# Mutating an antibody Fv against a bacterial DUF2277 domain-containing protein

The target, a DUF2277 domain-containing protein: MCRNIKKLRRPESRPSNEDLHDAARQFVRKVSGYREPSKANREAFERAVSDIATATRTLFDNLAVR

The starting Fv: VH: EVQLVESGGGLVQPGGSLRLSCAASGYSISTYGIHWVRQAPGKGLEWIGGIDTKNSIIIFSPKFKGRFTISADTSKNTAYLQMNSLRAEDTAVYYCARAWSPLIFDYWGQGTLVTVSS VL: DIQMTQSPSSLSASVGDRVTITCRASSSDLYGFLHWYQQKPGKAPKLLIYSDSYLRSGVPSRFSGSRSGTDFTLTISSLQPEDFATYYCQQSSIGATFGQGTKVEIK

A model of the two together, with the target as the first chain:
């Protein structure tokens, strides 16, 4: 079963930081092919998750909310 | 190996100015941002701001916007903190730090002391 | 504008003790944005734990981080003499804010 990345945009609220990190992790898992990275690759994997979560937060902070 | 070395600290009178330098080695400052964090004697850590030279982004803690400016010279692999209108409360050790990911600081310099006193 | 409150502000413990330091955030929305640093006297801070619970490369496995709600915890499972230091939490969600620090003294 392929797990799709969940849409986070909601009409009345911004997604939580947990939502952002969960989505970022799912994306990094899919594109890297790692469910869990090896110890040697852990920091590269987690940096990617952190960078993507932060960028996605910036997106939602700057969207016009109605 | 990654190293950051601050310089330019010293004694300055209230109202004066100082420019601090952060010389990086072992990596290019075009790949990881450089941030400034200070620590007053016997006190905790306080983030000032930082620069991402790849994307030409400078960010500041609201407390320091206006009196302090941040710049970098990628050809010298060096970031700068310009401090103006200094006050006694600006007395601190000033660190530069590398941002491994936004606002996560993995390498720090040893700091440079700035003393603002008459 | 996020406040980080550490407790305790200081502690004394013996080698081998389990030590727990708590960092409480004024916001419930810091998941993945809380980091821990160690600072020894006269030295720069050193990153221990990033993104709540991930150990920085080269940091001993006796250090761990966890989150429960707005409470973030740094644990040293078996305190060593070299762990004498001040520990800071730092949030990275809205700018960077450090906790006040927790000084750990070895008896």
């Amino acid at each position: 079963m392929c797990r799709n990345i969940k849409k986070l945009r909601r009409p009345e609220s911004r997604p939580s930081n947990e939502d952002l990190h969960d989505a970022a992790r799912q994306f990094v898992r899919k594109v890297s092919g790692y469910r869990e990275p090896s110890k040697a690759n852990r920091e590269a994997f987690e940096r990617a998750v952190s960078d993507i979560a932060t960028a996605t937060r910036t997106l939602f902070d700057n969207l016009a909310v109605r | 190996e990654v190293q950051l070395v601050e310089s330019g600290g010293g004694l300055v009178q209230p109202g004066g100015s100082l420019r601090l330098s952060c010389a990086a080695s072992g990596y290019s400052i075009s790949t990881y941002g450089i941030h400034w964090v200070r620590q007053a004697p016997g006190k905790g850590l306080e983030w000032i701001g930082g620069i991402d030279t790849k994307n030409s982004i400078i960010i500041f803690s609201p407390k320091f916007k206006g009196r302090f400016t941040i710049s970098a010279d990628t050809s010298k692999n060096t970031a700068y903190l310009q401090m103006n209108s200094l006050r006694a409360e600006d007395t601190a050790v000033y660190y530069c730090a590398r941002a491994w990911s936004p606002l996560i600081f993995d390498y720090w310099g040893q700091g440079t002391l700035v003393t603002v006193s008459s | 504008d996020i406040q980080m409150t550490q407790s305790p502000s200081s502690l004394s413990a013996s080698v081998g003790d389990r030590v727990t330091i708590t960092c409480r955030a004024s916001s419930s929305d810091l998941y993945g944005f809380l980091h821990w640093y160690q600072q020894k006297p006269g030295k720069a801070p050193k990153l221990l734990i990033y993104s709540d619970s991930y150990l920085r490369s080269g940091v001993p496995s006796r250090f761990s981080g966890s989150r429960s709600g707005t409470d973030f915890t740094l644990t040293i499972s078996s305190l060593q003499p070299e762990d004498f230091a001040t520990y800071y939490c730092q949030q990275s969600s809205i700018g960077a804010t450090f906790g006040q620090g927790t000084k750990v003294e070895i008896k």

The site was mostly helical. The heavy chain met target Glu43, Arg47, Ser50, Asp51 and Thr54, while the light chain covered Asn17, His21, Arg25, Glu43, Glu46 and Arg57, among others. All structures and binding outcomes here were computed, not measured.

Binder residues carry H: or L: for the heavy or light chain and are numbered sequentially along each; unprefixed residues are the target's. Each design was made from the template, the best design up to that point.

## Design 1: L:R56H

L:Arg56, in CDR-L2, lay against Glu43 and formed a salt bridge with it. Histidine reduced predicted binding and was dropped. The complex could not be placed reliably, but a short, mostly neutral side chain would probably lose the bridge.

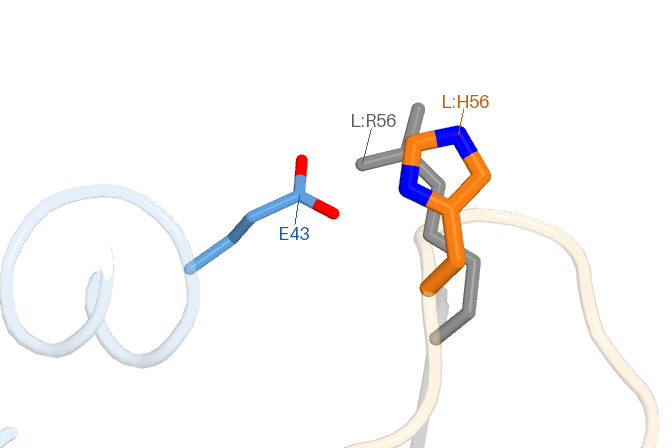
L:R56H beside Glu43, with the old side chain gray, the new one orange and the target blue. Only one of the repeated predictions is pictured each time, with dashes for its possible hydrogen bonds; some don't hold up in repeat predictions, and the text doesn't count them.

## Design 2: H:W100F and L:S51D

H:Trp100, in CDR-H3, rested on Glu43 and Arg47, with a backbone hydrogen bond to the latter; L:Ser51, in CDR-L2, grazed Ser50. Against the template, the pair was computed to be far worse. No dependable pose emerged, and neither mutation could be blamed alone.

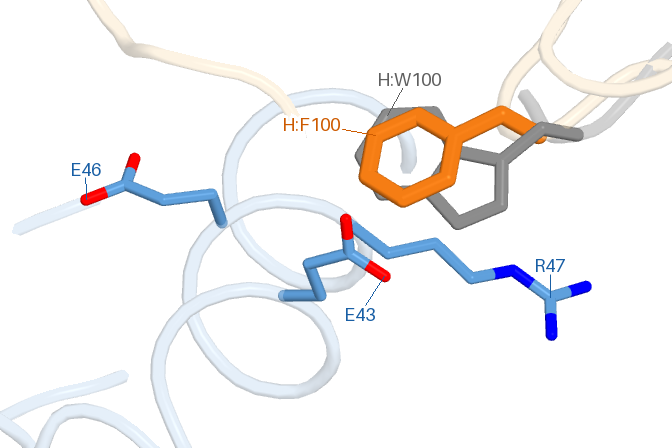
H:W100F with Glu43, Glu46 and Arg47.

## Design 3: L:R56K

Lysine replaced the arginine paired with Glu43. This left the predicted interaction about the same, and the template stood. L:Lys56 kept the packing and salt bridge, suggesting that either long, positive side chain could serve.

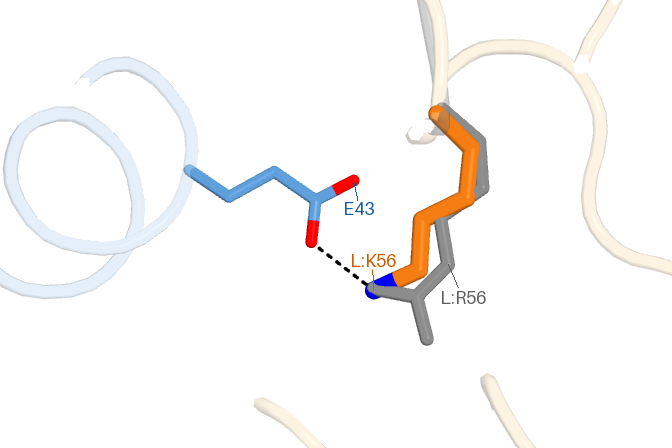
L:R56K beside Glu43.

## Design 4: L:S93Y

L:Ser93, in CDR-L3, hydrogen-bonded to Asn17 and Arg57. With tyrosine in place, the Fv was expected to bind much as before, so serine stayed. The ring lay against the same residues and H:Trp100 gained Glu46, but L:Asp29 lost Ser16 and L:Tyr31 lost its backbone bond to His21. Gains and losses may have cancelled.

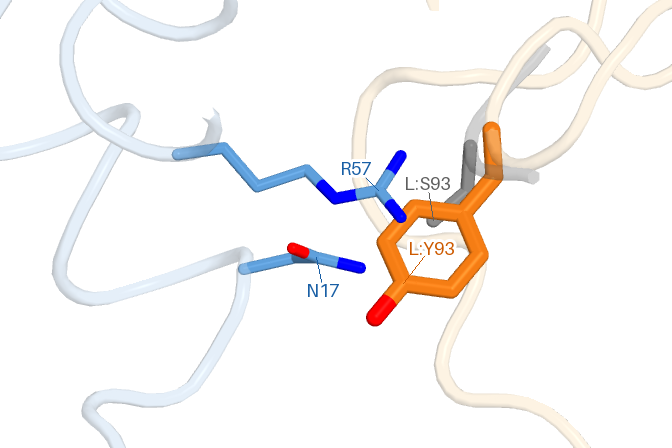
L:S93Y with Asn17 and Arg57.

## Design 5: L:S57G

L:Ser57, in CDR-L2, hydrogen-bonded to Glu43 through its backbone. Relative to the template, glycine was predicted to bind about equally and was not adopted. The bond survived, presumably because it needed no side chain.

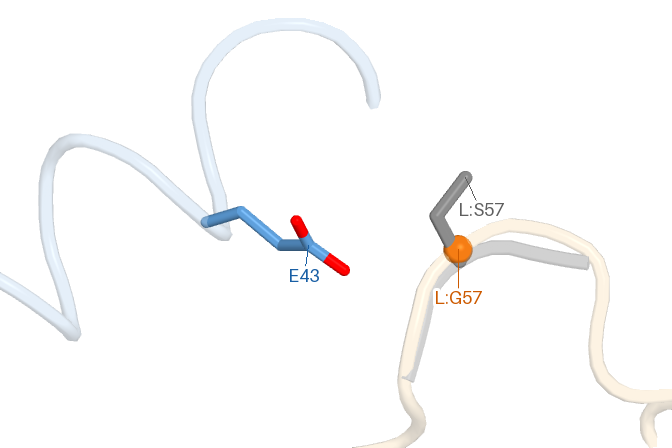
L:S57G beside Glu43.

## Design 6: L:R56Y

Here the arginine bridging to Glu43 became tyrosine. The effect was to lower modelled binding. The ring still touched Glu43, but without a salt bridge. H:Trp100 gained a hydrogen bond to Glu43, while L:Tyr50 and L:Ser57 lost their contacts with it and L:Ser93 lost its bond to Arg57. Packing apparently could not replace charge.

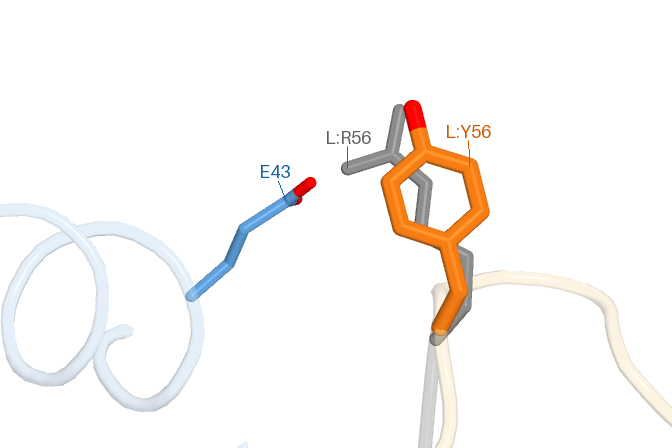
L:R56Y beside Glu43.

## Design 7: H:W100H

The tryptophan lying across Glu43 and Arg47 became histidine. The prediction came out far worse than the template's, with no trustworthy pose. This single mutation showed that H:Trp100 mattered, probably because its broad indole covered those long side chains as an imidazole could not.

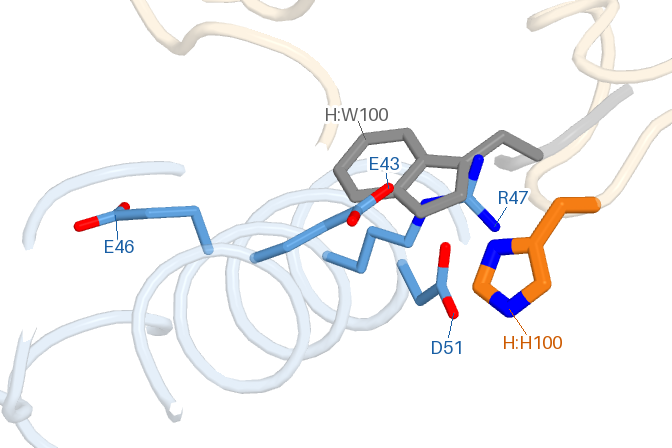
H:W100H with Glu43, Glu46, Arg47 and Asp51.

## Design 8: H:S101G and L:G32E

H:Ser101, in CDR-H3, hydrogen-bonded to Ser50 and Asp51, and L:Gly32, in CDR-L1, just brushed His21. Together the mutations greatly weakened the predicted interaction. The pose was uncertain; losing the hydroxyl, crowding glutamate into a glycine's space, or both could have been responsible.

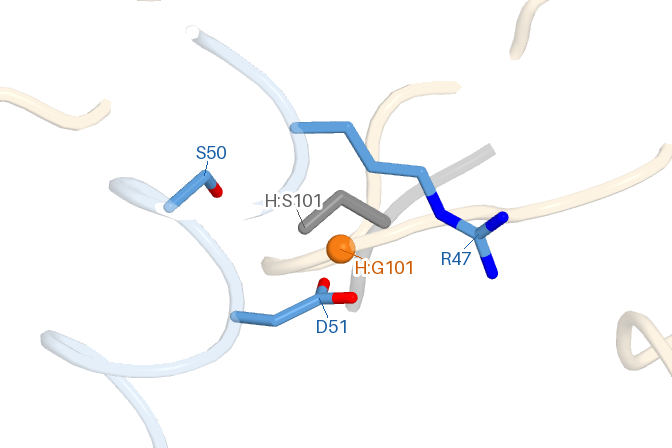
H:S101G superposed on the template's pose, with Arg47, Ser50 and Asp51.

## Design 9: L:R56L

Leucine took the place of Glu43's arginine partner. With it, the Fv was predicted to bind more loosely. L:Leu56 hardly reached Glu43. Of the replacements tried here, only lysine matched arginine, which pointed to a need for positive charge.

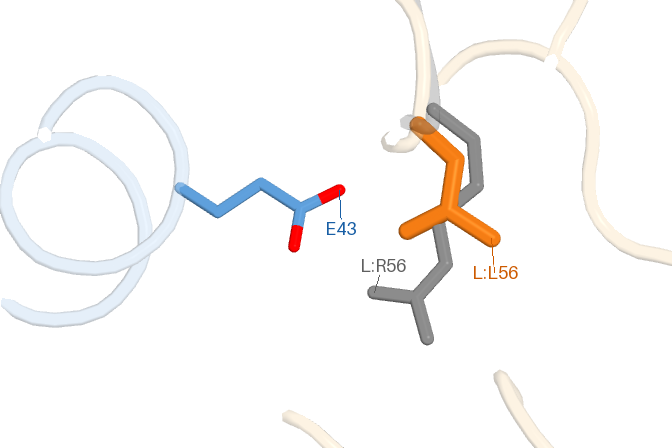
L:R56L beside Glu43.

## Design 10: L:L30V and L:Y50V

L:Leu30, in CDR-L1, grazed Asn17, while the framework residue L:Tyr50 lay against Glu43 and Glu46. Relative to the template, the pair was expected to bind worse. L:Val30 still grazed Asn17, but L:Val50 made no lasting contact. Hydrogen bonds from L:Tyr31, L:Tyr54 and L:Ser57 disappeared, although H:Trp100 and L:Phe33 gained contacts. The missing ring was a plausible cause, but was not tested alone.

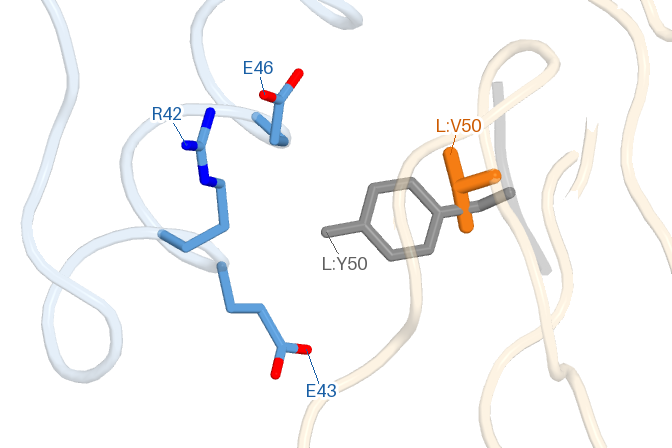
L:Y50V with Arg42, Glu43 and Glu46.

## Design 11: H:A99G and L:R56K

H:Ala99, in CDR-H3, had no stable target contact, whereas L:Arg56 paired with Glu43. Changing both reduced predicted binding. Lysine kept the bridge, and glycine stayed clear of the target. Since lysine alone had been neutral, suspicion fell on H:Gly99, which may have loosened the loop beside H:Trp100.

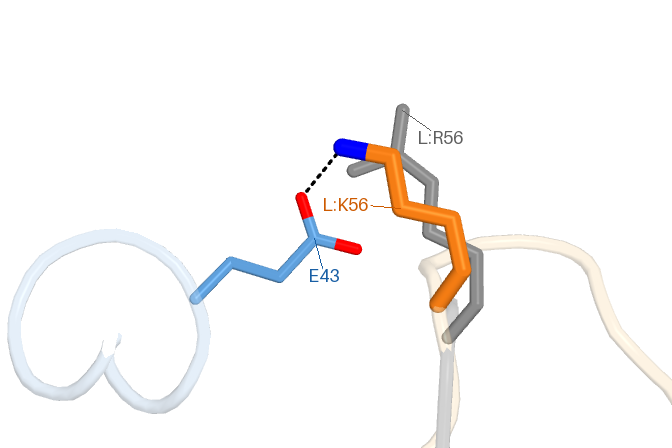
L:R56K beside Glu43.

## Design 12: H:I104L

H:Ile104, in CDR-H3, only skimmed Ser50. Set against the template, leucine was computed to be worse. It made no persistent contact, but so marginal a loss hardly explained the result; isoleucine's branching may have supported the loop.

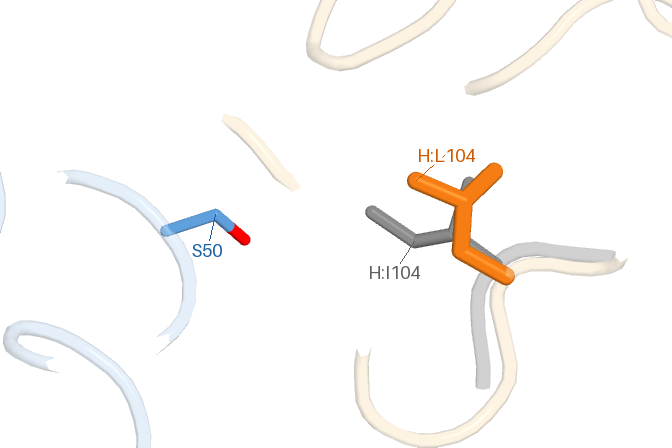
H:I104L beside Ser50.

## Design 13: H:Y32M and L:I94R

H:Tyr32, in CDR-H1, leaned on Arg47 and hydrogen-bonded to it; L:Ile94, in CDR-L3, brushed Arg57. The pair strengthened the predicted interaction, and this design became the template. H:Met32 kept the packing without the hydrogen bond, and L:Arg94 found no steady partner. The contacts did not explain the gain, and neither mutation could take sole credit.

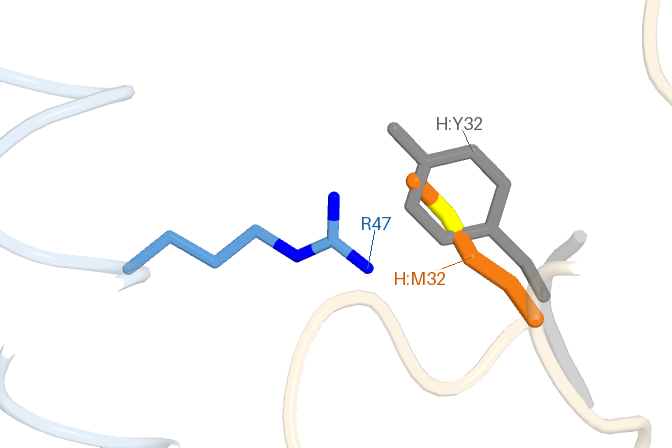
H:Y32M beside Arg47.

## Design 14: H:W100E and L:Y31G

H:Trp100 covered Glu43 and Arg47, and L:Tyr31, in CDR-L1, spanned Asn17, Glu18 and His21. With both replaced, the Fv was predicted to bind far more loosely. No reliable pose was found. The mutations removed large rings from separate patches, and the new glutamate may also have repelled Glu43.

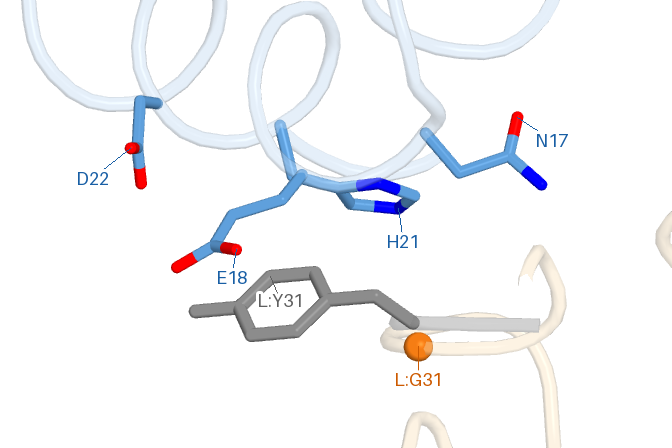
L:Y31G superposed on the template's pose, with Asn17, Glu18, His21 and Asp22.

## Design 15: L:S93Y

In the template carrying H:Met32 and L:Arg94, L:Ser93 hydrogen-bonded only to Asn17. Relative to that template, tyrosine was predicted to bind better, and it was carried forward. L:Tyr93 rested on Asn17 and Arg57 and made a backbone hydrogen bond to Arg57. Its neighbour L:Arg94 gained a salt bridge with Asp61, though it also approached the like-charged Arg14. That bridge, impossible for isoleucine, may explain why the same mutation had been neutral in design 4.

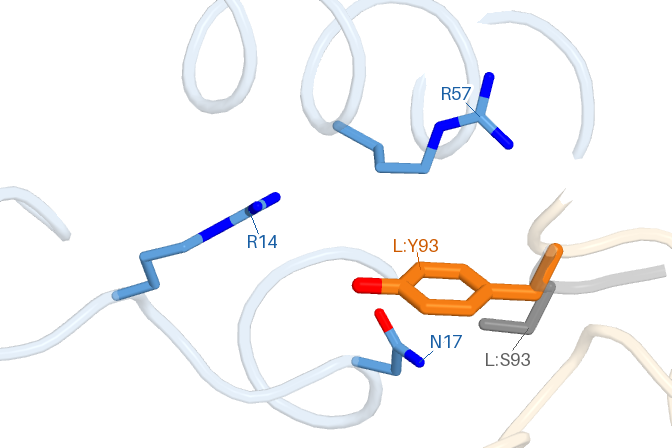
L:S93Y with Arg14, Asn17 and Arg57.

## Design 16: L:L30P

L:Leu30 made only glancing contact with Asn17. Proline there cut predicted binding sharply and left the pose unresolved. Its constrained backbone may have distorted CDR-L1 between L:Asp29 and L:Tyr31, which both held Asn17.

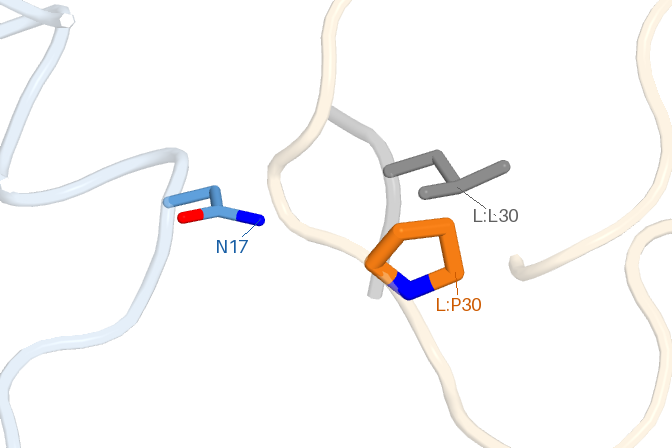
L:L30P superposed on the template's pose, with Asn17.

## Design 17: H:P102L

H:Pro102, in CDR-H3, sat against Thr54. Leucine fared far worse than the template in the prediction. Although larger, it only grazed Asp51 and Thr54, suggesting that proline had supplied a close fit and the loop's shape.

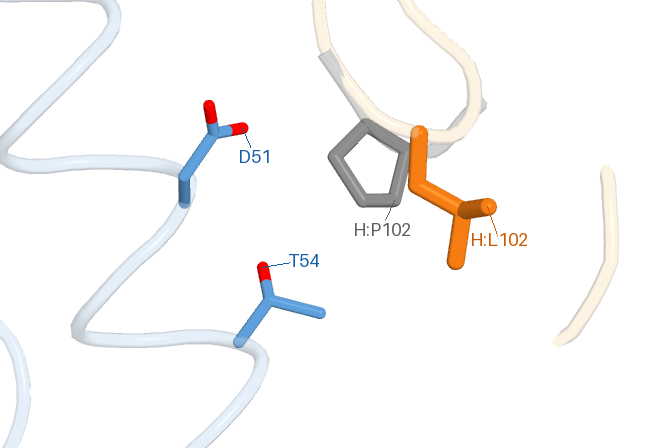
H:P102L with Asp51 and Thr54.

## Design 18: L:F33R and L:Y50S

L:Phe33, in CDR-L1, lay against Asn17 and His21, and L:Tyr50 against Glu43 and Glu46. Replacing them severely weakened the modelled interaction. No convincing pose remained. Lost aromatic packing was a likely reason, though the two effects could not be separated.

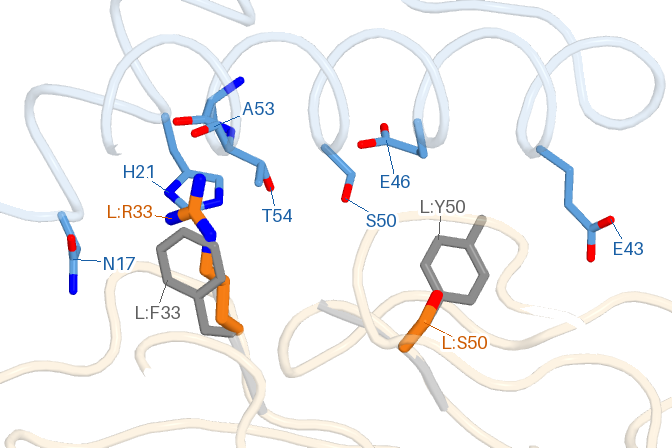
L:F33R and L:Y50S superposed on the template's pose, with target residues including Asn17, His21, Glu43 and Glu46.

## The final design and what the target favored

The best was design 15, carrying H:Y32M, L:S93Y and L:I94R: VH: EVQLVESGGGLVQPGGSLRLSCAASGYSISTMGIHWVRQAPGKGLEWIGGIDTKNSIIIFSPKFKGRFTISADTSKNTAYLQMNSLRAEDTAVYYCARAWSPLIFDYWGQGTLVTVSS VL: DIQMTQSPSSLSASVGDRVTITCRASSSDLYGFLHWYQQKPGKAPKLLIYSDSYLRSGVPSRFSGSRSGTDFTLTISSLQPEDFATYYCQQSYRGATFGQGTKVEIK

It was predicted to bind far better than the starting Fv, with moderate confidence in the modelled interface.

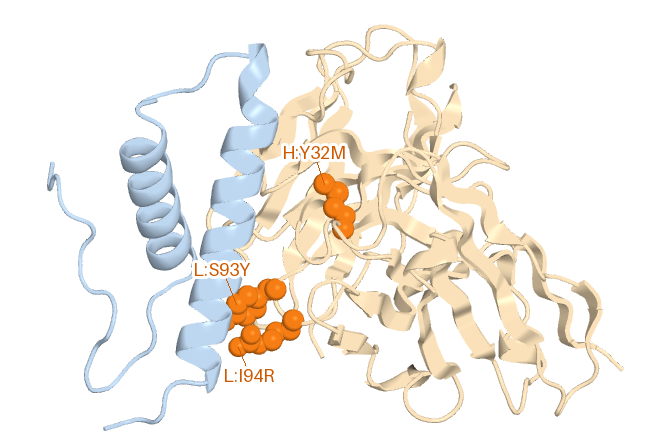
The final complex, with the target pale blue, the binder pale orange and the mutated side chains as orange spheres.

The predictions favored aromatic rings laid over the target's polar and charged side chains. The clearest case was H:Trp100 on Glu43 and Arg47; L:Tyr31, L:Phe33 and L:Tyr50 fitted the pattern, though each was changed only alongside another residue. CDR-H3 also supplied a small hydroxyl, H:Ser101, for Ser50 and Asp51, and a rigid H:Pro102 for Thr54. Glu43 was best served by arginine or lysine at L:56. Near Arg57 and Asp61, the predictions favored L:Tyr93 once L:Arg94 and H:Met32 were present, so a neutral mutation proved worth retrying on a new template.

They disfavored smaller residues at H:100, uncharged ones at L:56, proline at L:30 and leucine at H:102. Even modest changes at H:Ile104, and probably H:Ala99, were best avoided, although those residues scarcely met the target.